The target is bacterial 7,8-dihydroneopterin aldolase.

Target sequence: MNIYNIIQDKYLDKIIIKGIDIYGFHGVSQAEQELGQRFIIDIEMELLLNKAGKSDQLCDTVNYCEIYNLIKEKGQQKKYSLIEALASDVAESILKGFDRVNKVVVCVKKPHVPIGGVVEYAGVQISRERGV

Starting minibinder sequence: GEIVDADATLRDEEDGLTYTLSPTVRRRKGRPGSYEILSARNAEPVPRSIRTKVLLVEELRKALPDASDESLVDAVIDAIQNQ

Here is the predicted structure of the unmutated complex.
Amino acid sequence: MNIYNIIQDKYLDKIIIKGIDIYGFHGVSQAEQELGQRFIIDIEMELLLNKAGKSDQLCDTVNYCEIYNLIKEKGQQKKYSLIEALASDVAESILKGFDRVNKVVVCVKKPHVPIGGVVEYAGVQISRERGV
Amino acid sequence: GEIVDADATLRDEEDGLTYTLSPTVRRRKGRPGSYEILSARNAEPVPRSIRTKVLLVEELRKALPDASDESLVDAVIDAIQNQ
Repeated sequence: MNIYNIIQDKYLDKIIIKGIDIYGFHGVSQAEQELGQRFIIDIEMELLLNKAGKSDQLCDTVNYCEIYNLIKEKGQQKKYSLIEALASDVAESILKGFDRVNKVVVCVKKPHVPIGGVVEYAGVQISRERGV
Repeated sequence: GEIVDADATLRDEEDGLTYTLSPTVRRRKGRPGSYEILSARNAEPVPRSIRTKVLLVEELRKALPDASDESLVDAVIDAIQNQ
């Protein structure tokens, strides 16, 4: 238990990409699926950046351009009924494809959600951890 | 401080892999249980889960029984990240 906490505290470094703007057709309603809407995706990845900070080598970190391209592909080329599913697929794909990432937090926002009133957005935030 | 070559070997039943780790450390003068990491060969294979890293810390404790939890964790993390 104490060792777990000490190890977890070592993974405080993050790579952050916020405000990824995509136009997609995710949603349960026919209008959402046919007309589409804007989605905003934020990503935080927890990892160790000490080696990359010393080596100055791309191979010692996670290339955030690759992360961006993965998110654009999933957000623009697939349709999900639930943004929970989009967020989960993004998180799981990052962990599967990028061994250095120990935890990822994905936030998917609908700033133009048809909710019957004025809101800034509705959205989901999910997190996935590599083996606990 | 005294320099120690420590070895840890872990057979992980869940993934079927055997992990090895061999840090070289120095006991810090005047700080019981505190070790400075001088060098480490990379962990082979590289552990990916926190569970496996915890188990490697416990294996390394066998070689450095007076080491603090933080020194043991530092040695394992350094072996994962530094080459």

Every structure and binding outcome here comes from a computed prediction, not from a measurement.

## Mutant 1: E70D+A75I

Glu70 and Ala75 lie in the binder's second helix, with no assignable contacts because the starting design has no reliable placement on the target. The predicted effect of E70D+A75I on binding is neutral. A shorter acid and a larger hydrophobic side chain leave the placement unresolved, and the starting design remains the running best.

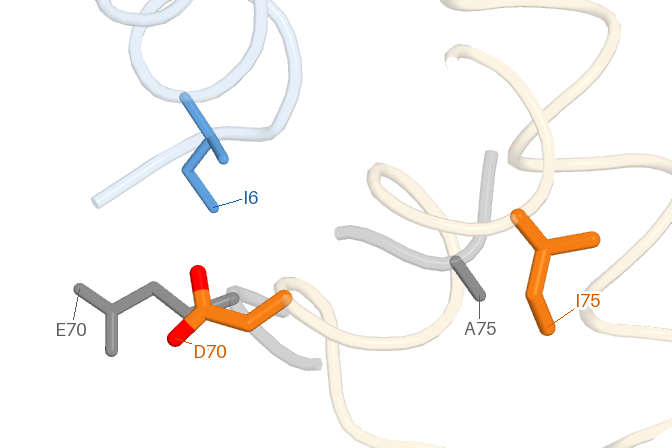
E70D+A75I is shown with target Ile6, with old side chains in gray, new ones in orange and target residues in blue. Here and below, any dashes link polar atoms that lie close in one sampled model; a bond that most other predictions lack is treated as absent in the text.

## Mutant 2: T20I+E70D

E70D now accompanies a substitution at Thr20 in the binder's second strand, where partners are equally unknown. T20I+E70D gives essentially no change in predicted affinity. Trading the threonine hydroxyl for more hydrocarbon brings no defined interface in this pairing, and neither substitution is kept.

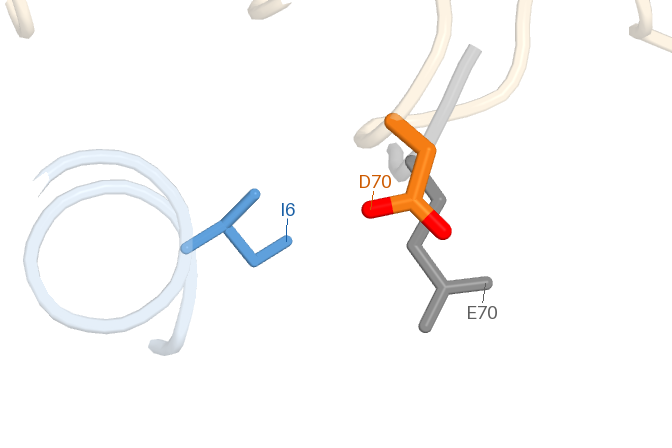
E70D is shown with target Ile6.

## Mutant 3: I50R+V57A

Ile50 and Val57 are hydrophobic residues in the binder's first helix, without established contacts. With I50R+V57A, the binder ends up binding worse in the prediction. Its placement stays uncertain, so contacts cannot explain the decline, although the loss of branched hydrophobic side chains may contribute. The pair is dropped.

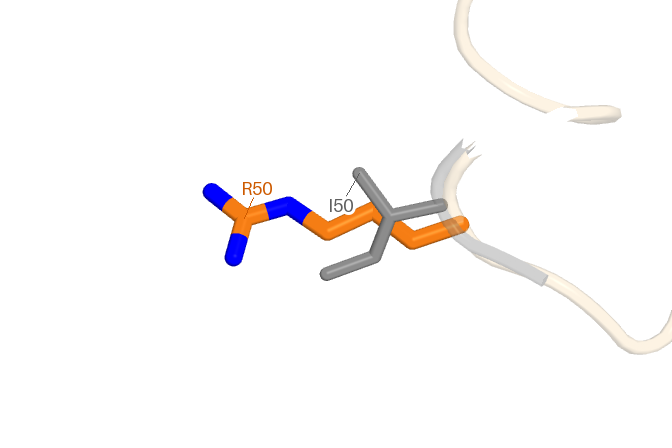
I50R is shown with the old binder laid onto the new pose and no target residue near enough to draw.

## Mutant 4: R61F+Q83E

Arg61 sits in the binder's first helix and Gln83 at its C-terminus, neither with a known partner. R61F+Q83E is predicted to weaken the interaction with the target. Both substitutions make the binder more negative, but without a dependable model of the complex the cause remains open. Neither is carried forward.

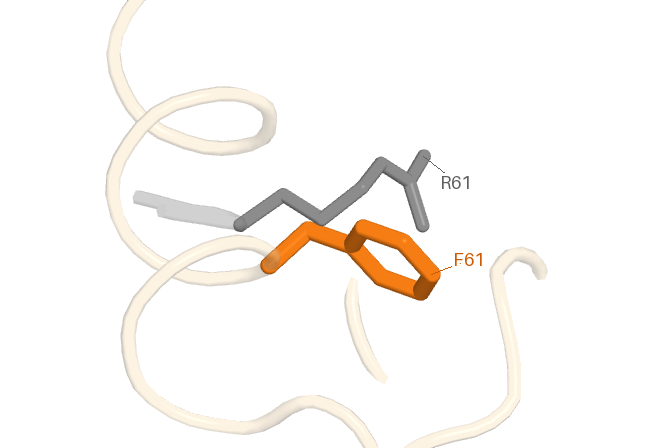
R61F is shown with the old binder superimposed on the new pose and no target residue within drawing range.

## Mutant 5: K53R+D74Q

These substitutions replace Lys53 in the binder's first helix and Asp74 in its second, whose contacts are also undefined. Against the target, K53R+D74Q makes for a worse predicted binder. Position 53 stays positive and position 74 loses its charge, but no clear interface emerges to explain the result. The starting design stands.

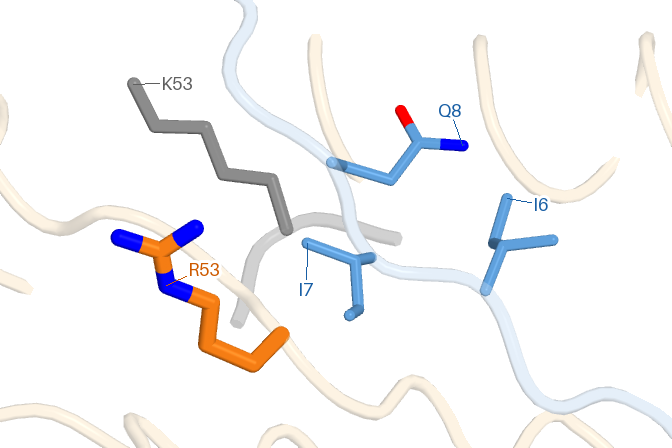
K53R is shown with target Ile6, Ile7 and Gln8, with the old binder laid onto the new pose.

## Mutant 6: K53Q+V73I

Binder Lys53 becomes glutamine and Val73, in the second helix, becomes isoleucine. Neither old residue has assignable contacts. With K53Q+V73I in place, predicted binding is stronger than for the running best, and both substitutions are carried forward.

The binder now takes a definite position. Its Gln53 rests against target Ile7 and Tyr11 and hydrogen bonds to the tyrosine, while its Ile73 meets Ile3, Ile6 and Ile7 on the target's N-terminal helix. A neutral amide plausibly suits this largely hydrophobic surface better than a charged amine, though this mutant cannot divide the credit between its two substitutions.

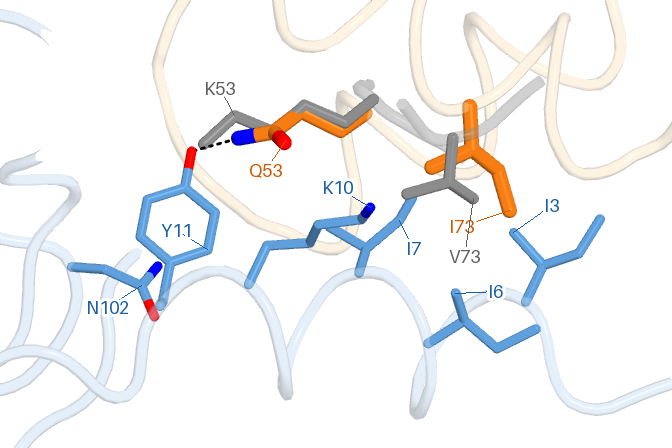
K53Q+V73I is shown with target Ile3, Ile6, Ile7, Lys10, Tyr11 and Asn102.

## Mutant 7: R48V

Arg48, in the loop before the binder's first helix, lies close to the like charge of target Arg100. The predicted effect of R48V is neutral. Valine only grazes target Asp99 and Arg130, so any relief from repulsion may be offset by the loss of arginine's reach. The binder keeps Arg48.

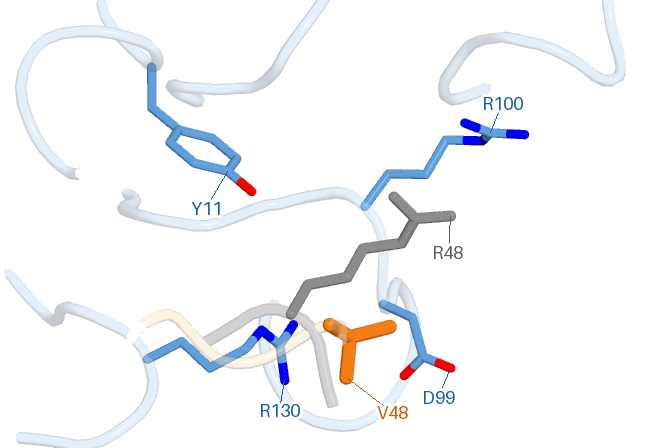
R48V is shown with target Tyr11, Asp99, Arg100 and Arg130.

## Mutant 8: I50F+Q81M

Binder Ile50 nestles among target Tyr4, Ile7, Gln8, Tyr11 and Asn102, while Gln81, late in the binder's second helix, lies against target Leu48 and Lys51. I50F+Q81M brings a large loss in predicted affinity and is dropped. The binder can no longer be placed reliably. Phenylalanine may be too bulky for the isoleucine's niche, and methionine gives up a polar amide, so either could be responsible.

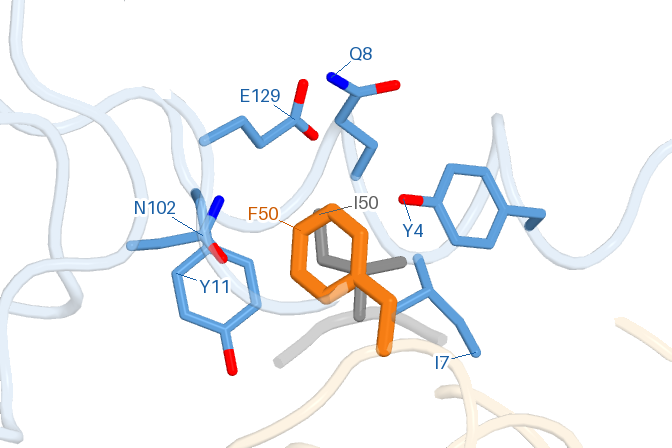
I50F is shown with target Tyr4, Ile7, Gln8, Tyr11, Asn102 and Glu129.

## Mutant 9: I50W+Q81L

The same binder residues change: Ile50, between the target's N-terminal helix and Asn102, and Gln81, beside target Leu48 and Lys51. As for I50W+Q81L, the binder is predicted to end up binding far worse, and the running best stays. The defined interface again disappears. This fits a site with little room for an aromatic ring, but the amide at binder position 81 is lost at the same time, so the causes remain entangled.

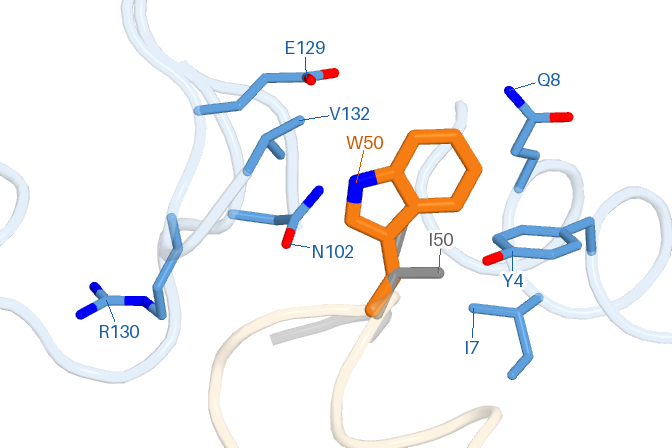
I50W is shown with target residues including Tyr4, Ile7, Gln8, Asn102 and Arg130.

## Mutant 10: I50R

Binder Ile50 now changes alone, amid target Tyr4, Ile7, Gln8, Tyr11 and Asn102. I50R weakens the modelled interaction and is not kept. The complex loses its settled arrangement, which ties that arrangement directly to this position. Arginine is long and costly to bury, and together with the aromatic mutants it suggests that the site prefers a compact aliphatic side chain.

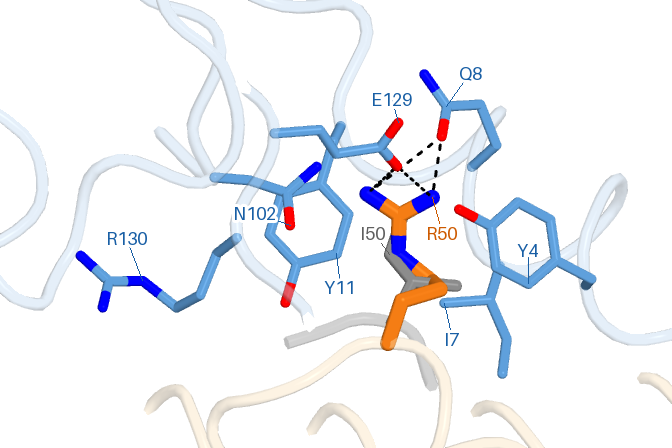
I50R is shown with target residues including Tyr4, Ile7, Gln8, Tyr11 and Asn102.

## Mutant 11: E58L+I77R

Glu58 in the binder's first helix just brushes target Ile3, and Ile77 in its second helix leans on target Lys10 and Leu48. E58L+I77R makes for a far worse predicted binder and is discarded. No trustworthy placement survives. The arginine is the likelier cause, since it replaces a hydrophobic contact with a positive charge beside target Lys10, but it is not tested alone.

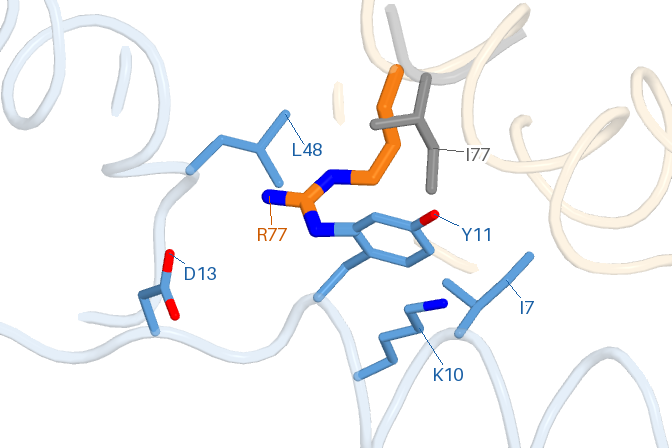
I77R is shown with target Ile7, Lys10, Tyr11, Asp13 and Leu48.

## Mutant 12: L17E+Q53K

Leu17, in the binder's second strand, has no consistent contact with the target, whereas binder Gln53 touches target Ile7 and hydrogen bonds to Tyr11. With L17E+Q53K in place, predicted binding is far weaker than for the running best, which is retained.

The placement becomes uncertain, as in every design with lysine or arginine at position 53. That pattern points to the glutamine as important, although a charge at position 17 could also disturb the binder's own fold.

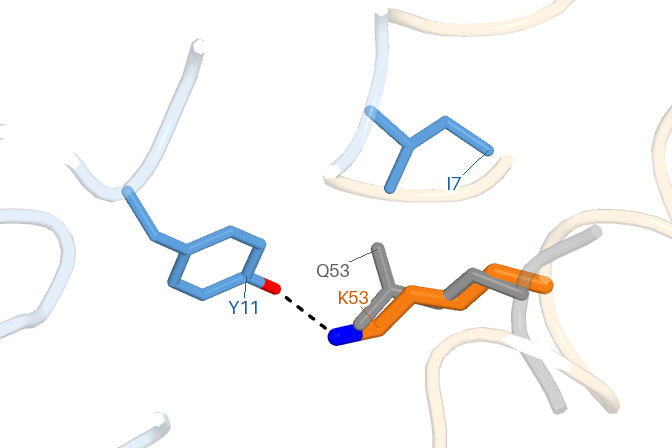
Q53K is shown with target Ile7 and Tyr11.

## Mutant 13: S49N

Ser49, in the loop leading into the binder's first helix, touches target Arg130. The predicted effect of S49N on binding is favorable, and this mutant becomes the running best. Asparagine keeps the same partner, while elsewhere binder Gln81 gains a hydrogen bond to the backbone of target Lys51. The larger side chain may fit against Arg130 more fully or subtly adjust how the binder sits.

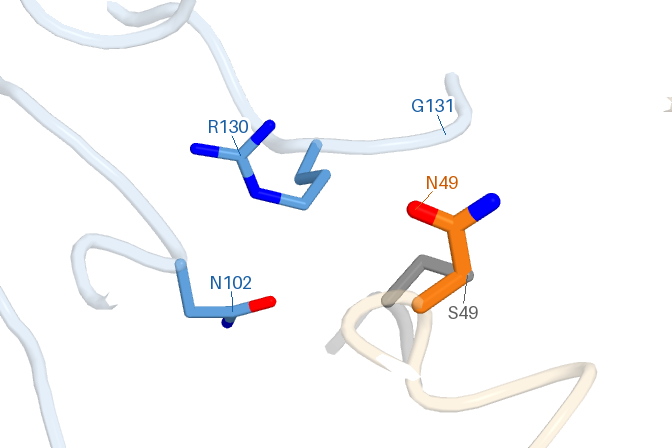
S49N is shown with target Asn102, Arg130 and Gly131.

## Mutant 14: N49L+I73V

Binder Asn49 lies against target Arg130, and binder Ile73 covers target Ile3, Ile6 and Ile7. N49L+I73V yields a gain in predicted affinity, and both substitutions are carried forward.

The new leucine still meets Arg130, perhaps favoring the hydrocarbon stretch of that side chain. Valine, the starting residue at position 73, keeps the target isoleucines and also touches Lys10. Neither substitution is isolated, but the modelled interface evidently holds without Ile73, which adds to the case for Gln53 in mutant 6.

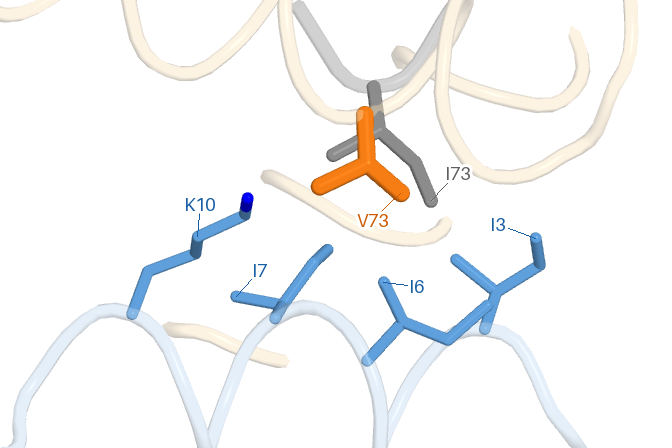
I73V is shown with target Ile3, Ile6, Ile7 and Lys10.

## Mutant 15: V73I+Q81Y

Binder Val73 contacts target Ile3, Ile6, Ile7 and Lys10. Binder Gln81 rests on target Leu48 and Lys51, hydrogen bonds to the backbone of Asn50 and Lys51, and also bonds to Lys51 through its own backbone. With V73I+Q81Y, the binder ends up binding far worse in the prediction, and the pair is dropped.

The tyrosine gives up those hydrogen bonds, instead bonding to target Tyr11 and lying against it and Arg100. Binder positions 73 and 77 both lose target Lys10, and binder Arg48 moves from target Arg100 to Arg130. New contacts, including binder Leu49 with target Gly131 and binder Ile77 with target Tyr11, apparently cannot make up for the losses.

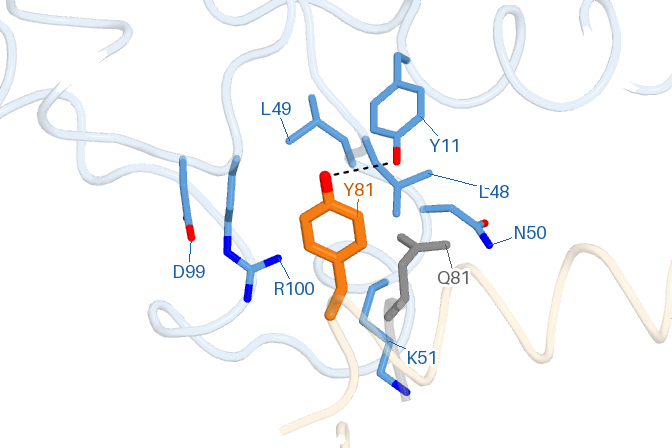
Q81Y is shown with target residues including Tyr11, Leu48, Asn50, Lys51 and Arg100.

## Mutant 16: I80Q+Q81Y

Ile80, in the binder's second helix, has only glancing contact with target Tyr11 and Leu48, while its neighbor Gln81 holds the target backbone at Asn50 and Lys51. I80Q+Q81Y is predicted to weaken the interaction greatly and is not kept.

Gln80 merely skims target Tyr11. Tyr81 touches target Leu48 and Arg100 and retains the bond from its own backbone to Lys51, but the bonds made by the glutamine side chain are gone. Binder Ile50 also loses target Tyr11 and binder Arg48 loses target Arg100, suggesting a shift across the interface.

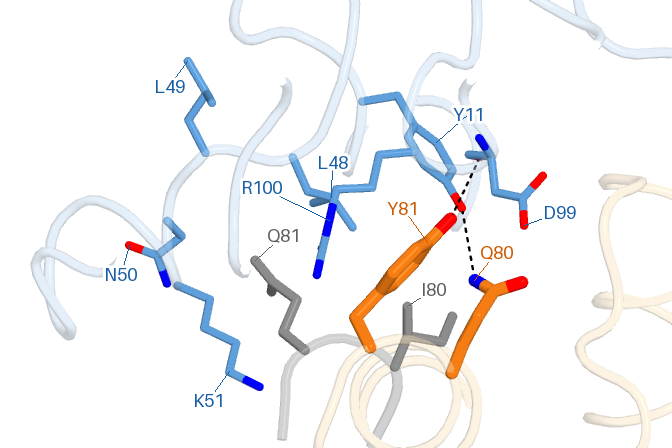
I80Q+Q81Y is shown with target residues including Tyr11, Leu48, Asn50, Lys51 and Arg100.

## Mutant 17: V54I+Q81Y

Val54, in the binder's first helix, sits against target Ile3 and Tyr4, and binder Gln81 has its hydrogen bonds to target Asn50 and Lys51. Against the target, V54I+Q81Y makes for a far worse predicted binder, leaving the running best unchanged.

Ile54 keeps the valine's partners. Tyr81 hydrogen bonds to target Tyr11 and touches Leu48 and Arg100, while binder Ile50 and Arg48 again lose target Tyr11 and Arg100, respectively. All three Q81Y mutants fall sharply with different companion substitutions, so the likeliest shared cause is the exchange of a backbone-binding amide for a bulky ring.

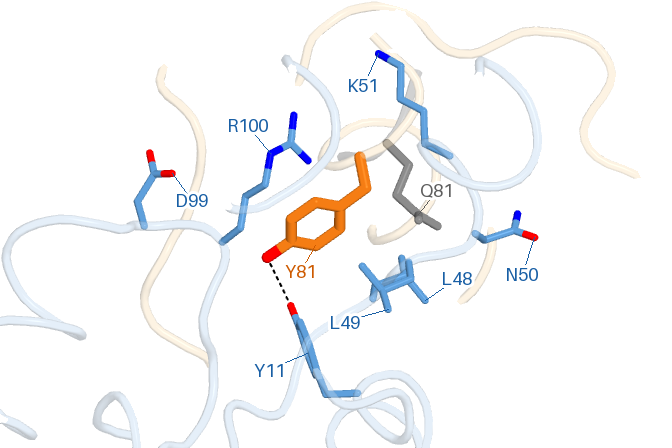
Q81Y is shown among target Tyr11, Leu48, Leu49, Asn50, Lys51, Asp99 and Arg100.

## The final design and what the target favors

The best design overall is mutant 14, which differs from the start by S49L+K53Q. It is predicted to bind far better than the starting design, with a confidently modelled interface.

Final sequence: GEIVDADATLRDEEDGLTYTLSPTVRRRKGRPGSYEILSARNAEPVPRLIRTQVLLVEELRKALPDASDESLVDAVIDAIQNQ

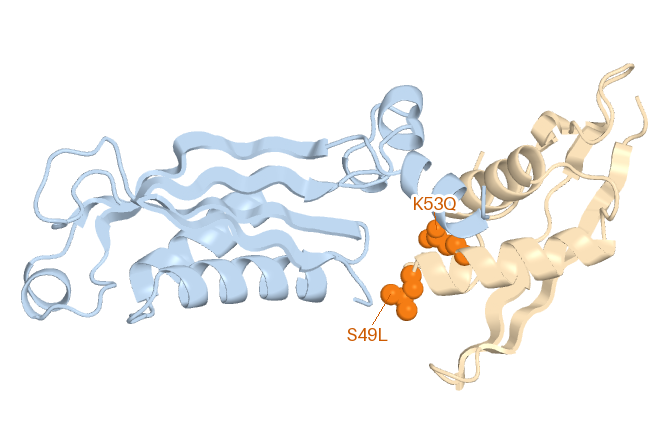
The final complex is shown with the target in pale blue, the binder in pale orange and the side chains that differ from the start as orange spheres.

The predictions favor compact aliphatic side chains against the target's N-terminal helix. Binder Ile50 fits among target Tyr4, Ile7, Gln8, Tyr11 and Asn102. Binder Val54, Val57 and Val73 gather around target Ile3, with Asp69 alongside, and binder Ile77 spans target Lys10 and Leu48. Both valine and isoleucine can support an interface at position 73.

Beside this hydrophobic patch, the predictions favor neutral amides: binder Gln53 to hydrogen bond with target Tyr11, and binder Gln81 to hold the target backbone at Asn50 and Lys51. Support for both comes from paired substitutions. At binder position 49, facing target Arg130, asparagine is preferred to serine, and leucine appears in the best design. Binder Asp74 and Arg48 form salt bridges with target Lys10 and Asp99, respectively, although valine does about as well at position 48 in an earlier background.

The clearest things to avoid in the binder, by these predictions, are arginine at position 50 and tyrosine at 81. Aromatic rings at 50, methionine or leucine at 81, and a positive charge at 53 or 77 are also disfavored, with less certainty about each one's share of the loss.